# Reading a nanobody interface on a winged helix-turn-helix domain

Our target is a winged helix-turn-helix domain-containing protein from Gilvibacter, possibly just one domain of it: MSLEIKSRIWIEKDGQTLLGHGRVQLLAAIEATGSLSAAAKSISLSYKKAWRLLDEMNTTAATPLVVTSVGGKDGGGAQLTEAGTQIVASFNHIRSECDKLLDQLSKQLPPA

Our starting binder is this nanobody: EVQLVESGGGLVQAGGSLRLSCVASGIISDDDVLAWYRQPPGNERDWVATIINKNTGYADSVKGRFTVSRDNAKNTLYLQMNSLEPEDTATYYCWDFFRRIWGQGTLVTVSS

Modelled complex:
Amino acid sequence: MSLEIKSRIWIEKDGQTLLGHGRVQLLAAIEATGSLSAAAKSISLSYKKAWRLLDEMNTTAATPLVVTSVGGKDGGGAQLTEAGTQIVASFNHIRSECDKLLDQLSKQLPPA
Amino acid sequence: EVQLVESGGGLVQAGGSLRLSCVASGIISDDDVLAWYRQPPGNERDWVATIINKNTGYADSVKGRFTVSRDNAKNTLYLQMNSLEPEDTATYYCWDFFRRIWGQGTLVTVSS
């Protein structure tokens, strides 16, 4: 039996959440689908909630993380910006490094 | 880095069943969000099913017929497909939301 340290990481800008586990999942789903509607469905978010999270991220970030296109014949699309791609990659890297450190520290816990 | 490899595709009669596997080359855990997508011939990639921790979600077109599951000890994601119909014909891909990687795909052909 071993103890494991768990963590939850998020990034704030000016006291507001910019990115966390759920928002990174939404960005990854947009990357996978090119559509906010399809992205929301794939991670069990309502369209309204997905739009609100996207708007919050774009408002909080220094530059937009997602661009949307208003739909013509196929509805709207969504695509990560360069900034969006970079921040997702940074978040994933940071999470990975934190997980590695926490794994090492877990071995230092006394038996329980 | 982690790679995803799908297998289990093939030709099957309508009404038949198949089980797809997606093997990850690295460790996956309940914290990972994994999904199945499919791309019908000449069409866009469509979401099929997602597993988040112990929760699962399905596209309406497959609900009740397909079951997504994972075996973390084997680093494998499964898709059990029952009562297959010709419109289930597609290349099936697995997607890792956190690592933002796709598998190579496995072709499923359902004949009438």
């Amino acid at each position: 039996m071993s103890l494991e340290i768990k963590s939850r990481i998020w990034i704030e800008k000016d006291g507001q959440t910019l990115l966390g586990h759920g928002r990174v999942q939404l960005l990854a789903a947009i990357e996978a689908t090119g559509s906010l509607s399809a992205a929301a469905k794939s991670i069990s978010l309502s369209y309204k909630k997905a739009w609100r999270l996207l708007d919050e991220m774009n408002t909080t970030a220094a530059t937009p993380l997602v661009v949307t296109s208003v739909g013509g014949k196929d509805g709207g699309g969504a695509q990560l910006t360069e900034a969006g791609t970079q921040i997702v990659a940074s978040f994933n890297h940071i999470r990975s490094e934190c997980d590695k450190l926490l794994d090492q520290l877990s071995k230092q816990l006394p038996p329980a | 880095e982690v790679q995803l490899v799908e297998s289990g595709g093939g030709l099957v009669q309508a009404g038949g069943s198949l089980r797809l596997s997606c093997v990850a080359s690295g460790i996956i855990s309940d914290d990972d969000v994994l999904a199945w997508y499919r791309q019908p011939p000449g069409n866009e990639r469509d979401w099929v099913a997602t597993i988040i921790n112990k929760n699962t979600g399905y596209a309406d077109s497959v609900k009740g017929r397909f079951t997504v599951s994972r075996d973390n000890a084997k680093n494998t994601l499964y898709l059990q497909m029952n009562s297959l119909e010709p419109e289930d014909t597609a290349t099936y891909y697995c997607w890792d939301f956190f690592r933002r990687i796709w598998g190579q795909g496995t072709l499923v052909t359902v004949s009438s």

Numbering runs sequentially along each chain, without an antibody scheme. Every structure here is computed, and every verdict on binding comes from a predicted interface, with nothing measured.

Let's look at the site. The target offers a helical stretch from H21 to T33, a patch at K41, S42 and I43, and another helical surface around N92. The nanobody's CDR3 lies over the target's A28, A29 and A32 and reaches N92, while CDR1 meets Q25 and CDR2 meets S42. Each mutant is made from the current lead, our best design so far, and compared with it.

## 1. Position 98

We replace F with S at position 98, in CDR3, and the mutant ranks lower. The binder's F98 rests against the target's N92 and R95, and its backbone hydrogen-bonds to N92. With serine, no reliable pose emerges. Serine still has that backbone, so the likely problem is a side chain too short to cover the surface.

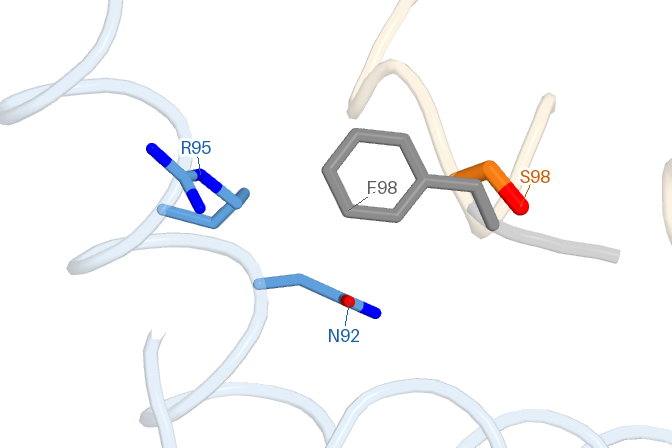
F to S at position 98 beside target N92 and R95, with the old side chain gray, the new one orange and target residues blue. Dashes in these pictures mark polar contacts in a single prediction; the discussion ignores those that don't recur across predictions.

## 2. Positions 50 and 97

T to N at position 50, with F to Q at position 97, gives a poorer predicted binder. In CDR2, T50 hydrogen-bonds to the backbone of target S42. In CDR3, F97 covers the target's A28, A29 and I43, a nonpolar patch that probably suits a ring better than an amide. But the mutant's placement is uncertain, and either replacement could be responsible.

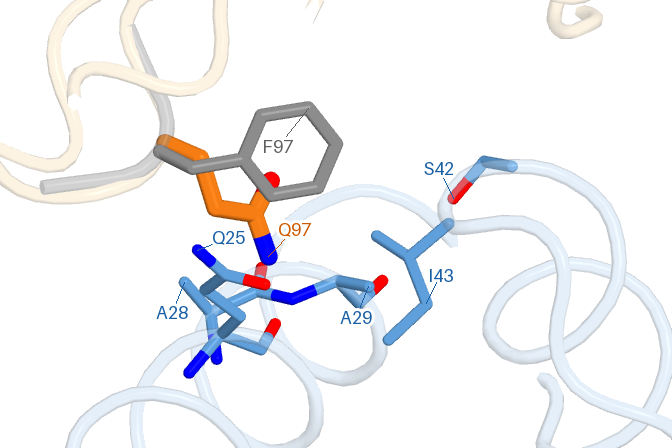
F to Q at position 97, overlaid on the earlier pose, near target A28, A29 and I43.

## 3. Positions 33, 98 and 100

Now take V to L at position 33, F to Y at position 98 and R to P at position 100. This mutant ranks lower and has no dependable pose. In the current lead, CDR1's V33 touches target Q25, F98 lies against target N92 and R95, and CDR3's R100 forms a salt bridge with target E31. Proline removes that charge and constrains the loop, though we cannot separate its effect from the others.

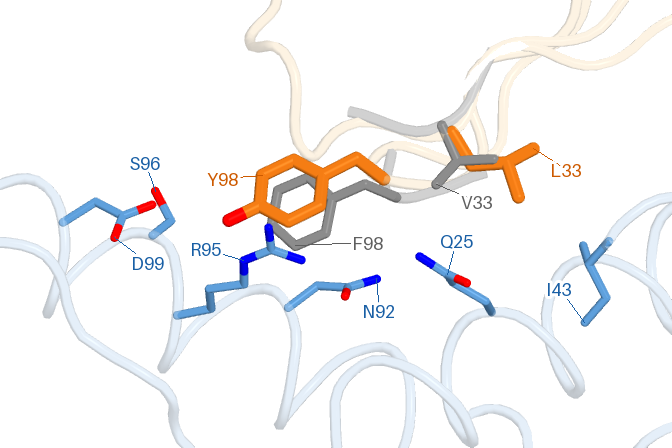
F to Y at position 98 and V to L at position 33, overlaid on the earlier pose, with target Q25, N92 and R95.

## 4. Position 98

F to D at position 98 is predicted to weaken binding greatly. You might expect aspartate to pair with the target's R95, which the ring was touching, but no convincing complex forms. Presumably a short, charged side chain both gives up the packing and is costly to take out of water.

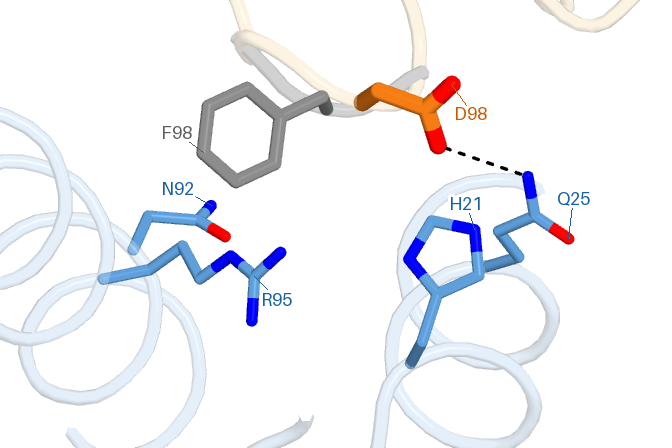
F to D at position 98, with target H21, Q25, N92 and R95.

## 5. Positions 95, 97 and 98

Here we have W to D at position 95, F to I at position 97 and F to V at position 98, and the result ranks lower. The binder's W95 covers target A28 and A32, next to the surfaces under F97 and F98. Stripping these rings from CDR3 plausibly removes much of its packing, although the unresolved pose cannot tell us which matters most.

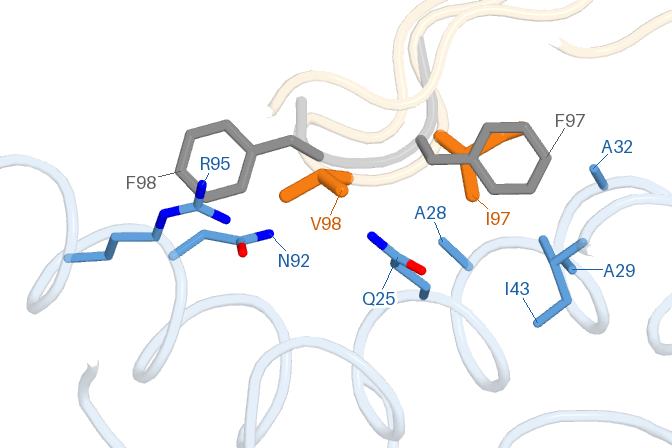
F to I at position 97 and F to V at position 98, overlaid on the earlier pose, near target A28, I43 and N92.

## 6. Position 97

With F to W at position 97, we get a poorer predicted binder. Tryptophan is still aromatic, yet the fit against target A28, A29 and I43 gives way to an uncertain pose. The fused rings may be the wrong shape for this space.

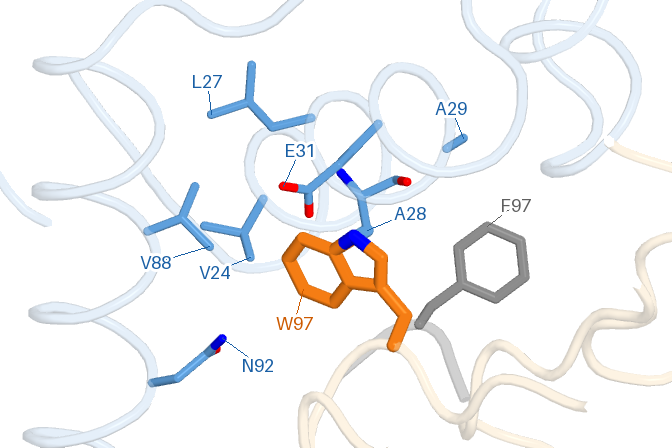
F to W at position 97, with target V24, A28, A29 and V88.

## 7. Positions 32 and 97

D to S at position 32, together with F to Y at position 97, ranks higher. The binder's Y97 keeps the packing on target A28, A29 and I43 and adds a hydrogen bond to S42. Position 32, in CDR1, makes no lasting target contact before or after. Tyrosine's hydroxyl is therefore the natural explanation, though it is not tested alone. Both replacements enter the current lead.

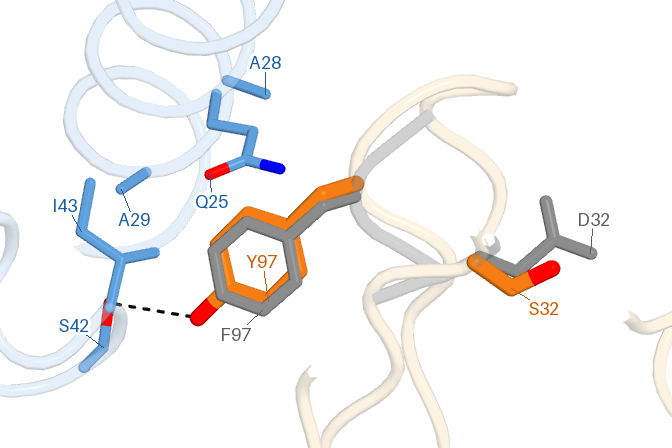
F to Y at position 97 and D to S at position 32, with target A28, A29, S42 and I43.

## 8. Positions 57 and 100

G to A at position 57 and R to V at position 100 are together predicted to weaken binding. CDR2's G57 has no stable contact with the target, whereas R100 pairs with target E31 and leans on V88. Valine cannot keep that salt bridge, which may matter in this setting, but the mutant offers no trustworthy pose to check.

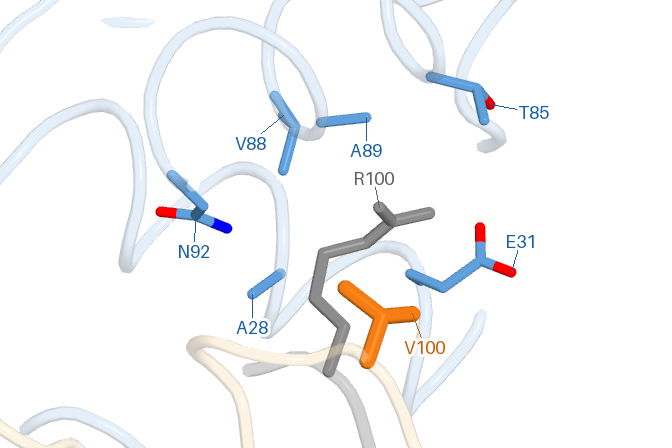
R to V at position 100, near target A28, E31 and V88.

## 9. Position 31

D to N at position 31 leaves the ranking about level. In the current lead, this CDR1 aspartate only grazes the target's K6, H21 and R95, and asparagine makes no persistent contact. The charge seems to contribute little at this stage, and we keep D31.

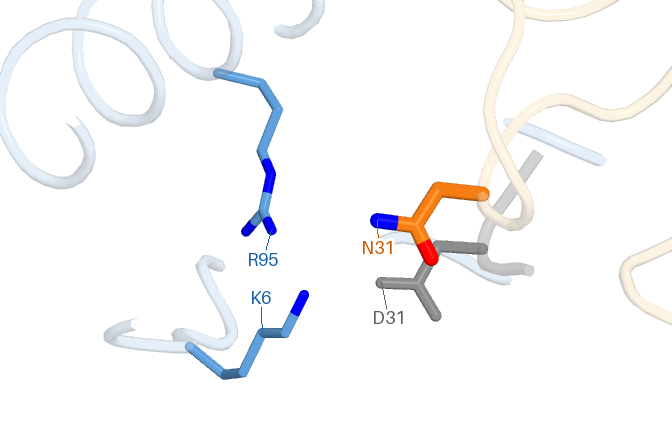
D to N at position 31, with target K6 and R95.

## 10. Position 33

V to S at position 33 is predicted to strengthen binding greatly. Valine merely rests against target Q25, while serine hydrogen-bonds to it. A glutamine amide offers both a donor and an acceptor, so a small hydroxyl is a sensible partner. Since nothing else changes, serine earns the credit, and this mutant becomes the current lead.

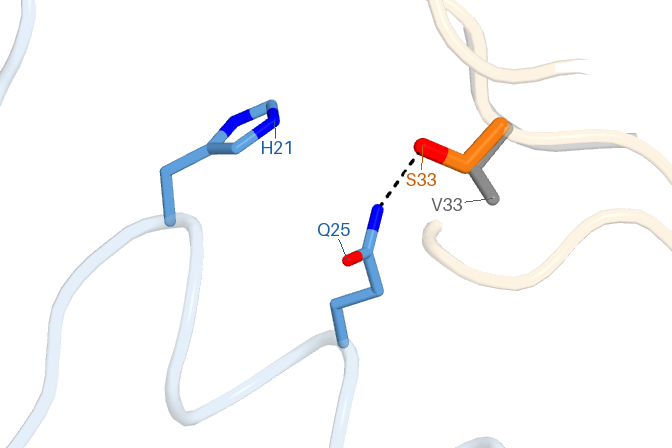
V to S at position 33, beside target H21 and Q25.

## 11. Positions 30, 33 and 98

We combine D to S at position 30, S to I at position 33 and F to Q at position 98, and the mutant ranks far lower, with no settled pose. CDR1's D30 has no regular target contact to lose. Isoleucine cannot make serine's hydrogen bond to target Q25, and glutamine replaces a ring now lying against target H21, V24, Q25 and R95. The previous mutant makes position 33 a suspect, without proving it.

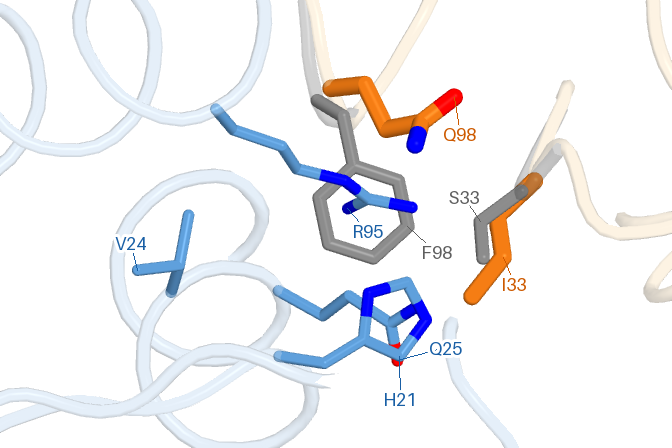
F to Q at position 98 and S to I at position 33, with target H21, V24, Q25 and R95.

## 12. Positions 33 and 50

S to R at position 33, plus T to I at position 50, makes a much poorer predicted binder. Both original residues carry small hydroxyls, and they hydrogen-bond to target Q25 and the backbone of target S42, respectively. Arginine is far longer and isoleucine has no polar group, so both links may be lost. The complex is too uncertain to say more.

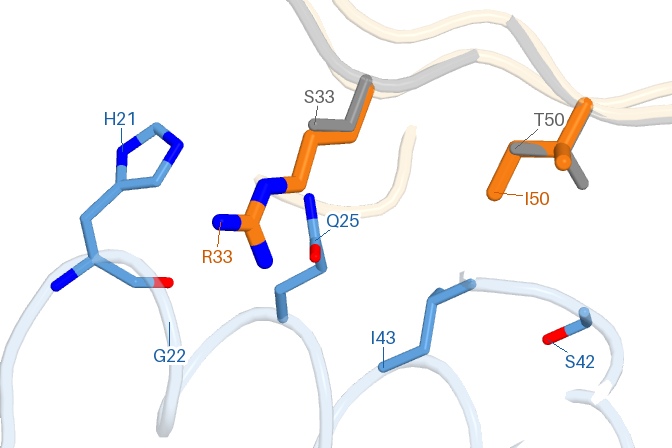
S to R at position 33 and T to I at position 50, overlaid on the earlier pose, near target Q25 and S42.

## 13. Positions 57, 98 and 100

G to A at position 57, F to Q at position 98 and R to V at position 100 together rank higher. The binder's Q98 trades the ring's broad packing for a focus on target H21, touching it and hydrogen-bonding to its side chain and backbone. The backbone bond to target N92 survives. V100 gives up the salt bridge to target E31 and sits on nonpolar A28 and V88, while A57 just brushes target S44.

Elsewhere, the binder's D31 gains a backbone hydrogen bond to target H21, and S33 and Y97 now pack against target Q25. Notice that all these replacements appeared earlier in mutants that ranked lower. Their surroundings evidently matter, perhaps including S33, and none can take sole credit. All three join the current lead.

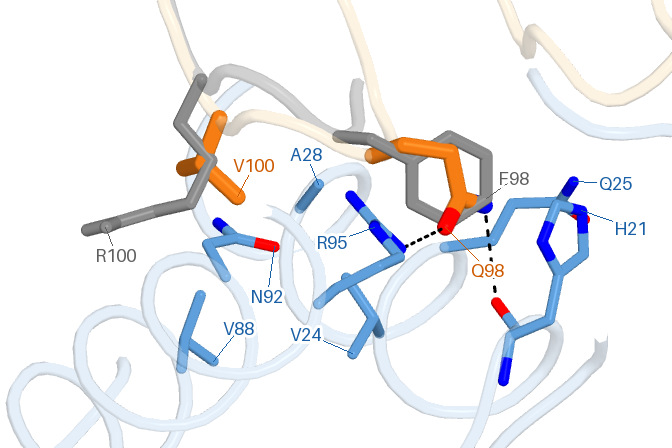
F to Q at position 98 and R to V at position 100, with target H21, A28, V88 and N92.

## 14. Positions 52, 95 and 99

The mutant with I to L at position 52, W to Y at position 95 and R to P at position 99 ranks far lower. In CDR2, leucine touches target I43 as isoleucine did. Y95 stays on target A32 but swaps packing on A28 for a hydrogen bond to its backbone. P99 touches target N92 without R99's backbone hydrogen bond.

The binder also loses D31's bond to target H21, Q98's packing on H21 and S33's packing on target Q25. One new hydrogen bond apparently cannot offset this wider loosening.

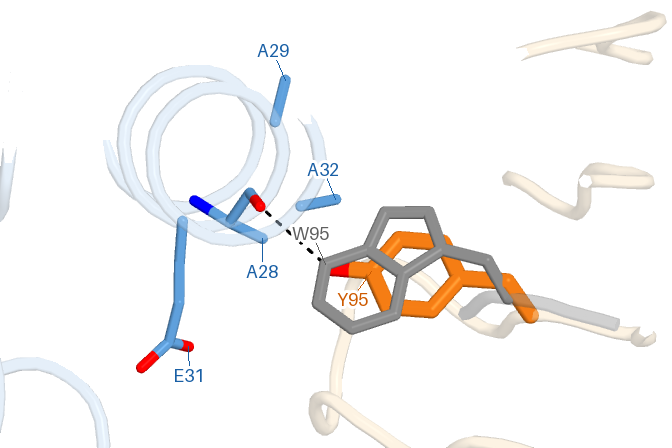
W to Y at position 95, with target A28, A29, E31 and A32.

## 15. Position 100

V to I at position 100 is predicted to weaken binding sharply. Isoleucine touches the same target residues, A28 and V88, so the local contacts don't explain it. However, the binder's Q98 loses its hydrogen bond to the backbone of target H21. Perhaps the extra carbon nudges this arrangement of CDR3 out of place.

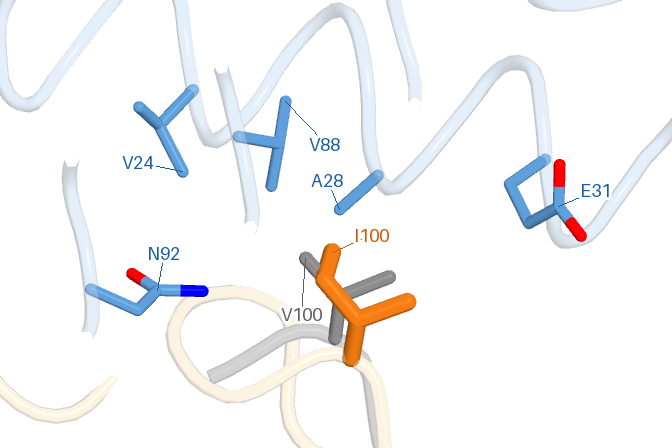
V to I at position 100, near target V24, A28 and V88.

## 16. Positions 31 and 100

D to A at position 31 with V to K at position 100 yields a far poorer predicted binder, without a credible pose. By now D31 has a salt bridge to target R8, which alanine cannot make, as well as its backbone bond to H21. Lysine puts a long, charged side chain where valine meets target A28 and V88. Either could account for the drop.

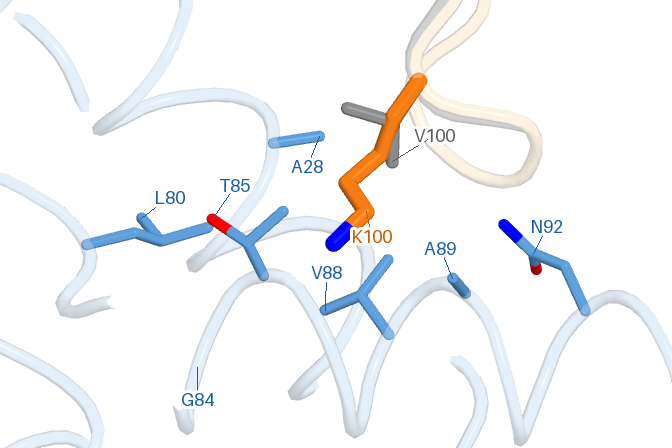
V to K at position 100, overlaid on the earlier pose, near target A28, V88 and N92.

## What the predictions favor

The best design overall is mutant 13: EVQLVESGGGLVQAGGSLRLSCVASGIISDDSSLAWYRQPPGNERDWVATIINKNTAYADSVKGRFTVSRDNAKNTLYLQMNSLEPEDTATYYCWDYQRVIWGQGTLVTVSS

It carries S32, S33, A57, Y97, Q98 and V100, ranks far higher than the starting nanobody, and has a confidently modelled interface.

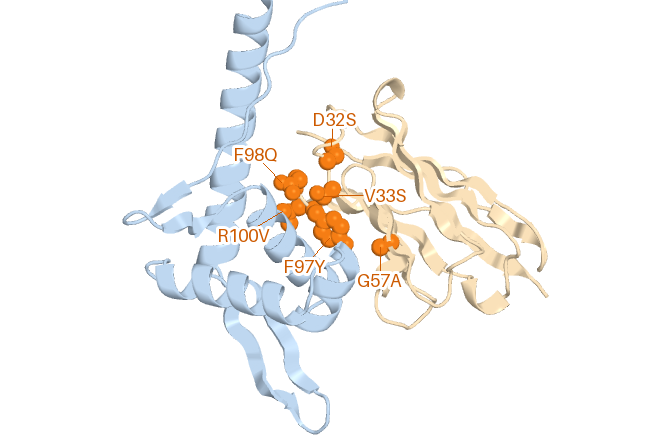
The final complex, with the target pale blue, the binder pale orange and side chains that differ from the start as orange spheres.

The predictions favor an aromatic center: the binder's W95 over target A28 and A32, and Y97 over A28, A29 and I43, with a hydrogen bond to S42. Framework residues Y37, W47 and W102 extend that packing, as does I52 in CDR2.

Around this center, they favor well-placed polar partners. The clearest is a small hydroxyl at binder position 33 for target Q25. Alongside it, T50 meets the target's S42 backbone, D31 meets R8 and H21, Q98 meets H21, and the backbones of Q98 and R99 meet N92. With Q98 in place, compact valine suits position 100.

They argue against tryptophan at 97, short serine or aspartate at 98, and isoleucine at 100. Bulky residues at 33 and prolines in CDR3 also look unfavorable, though only in combinations. Judge each replacement with its neighbors, because its predicted value can depend on them.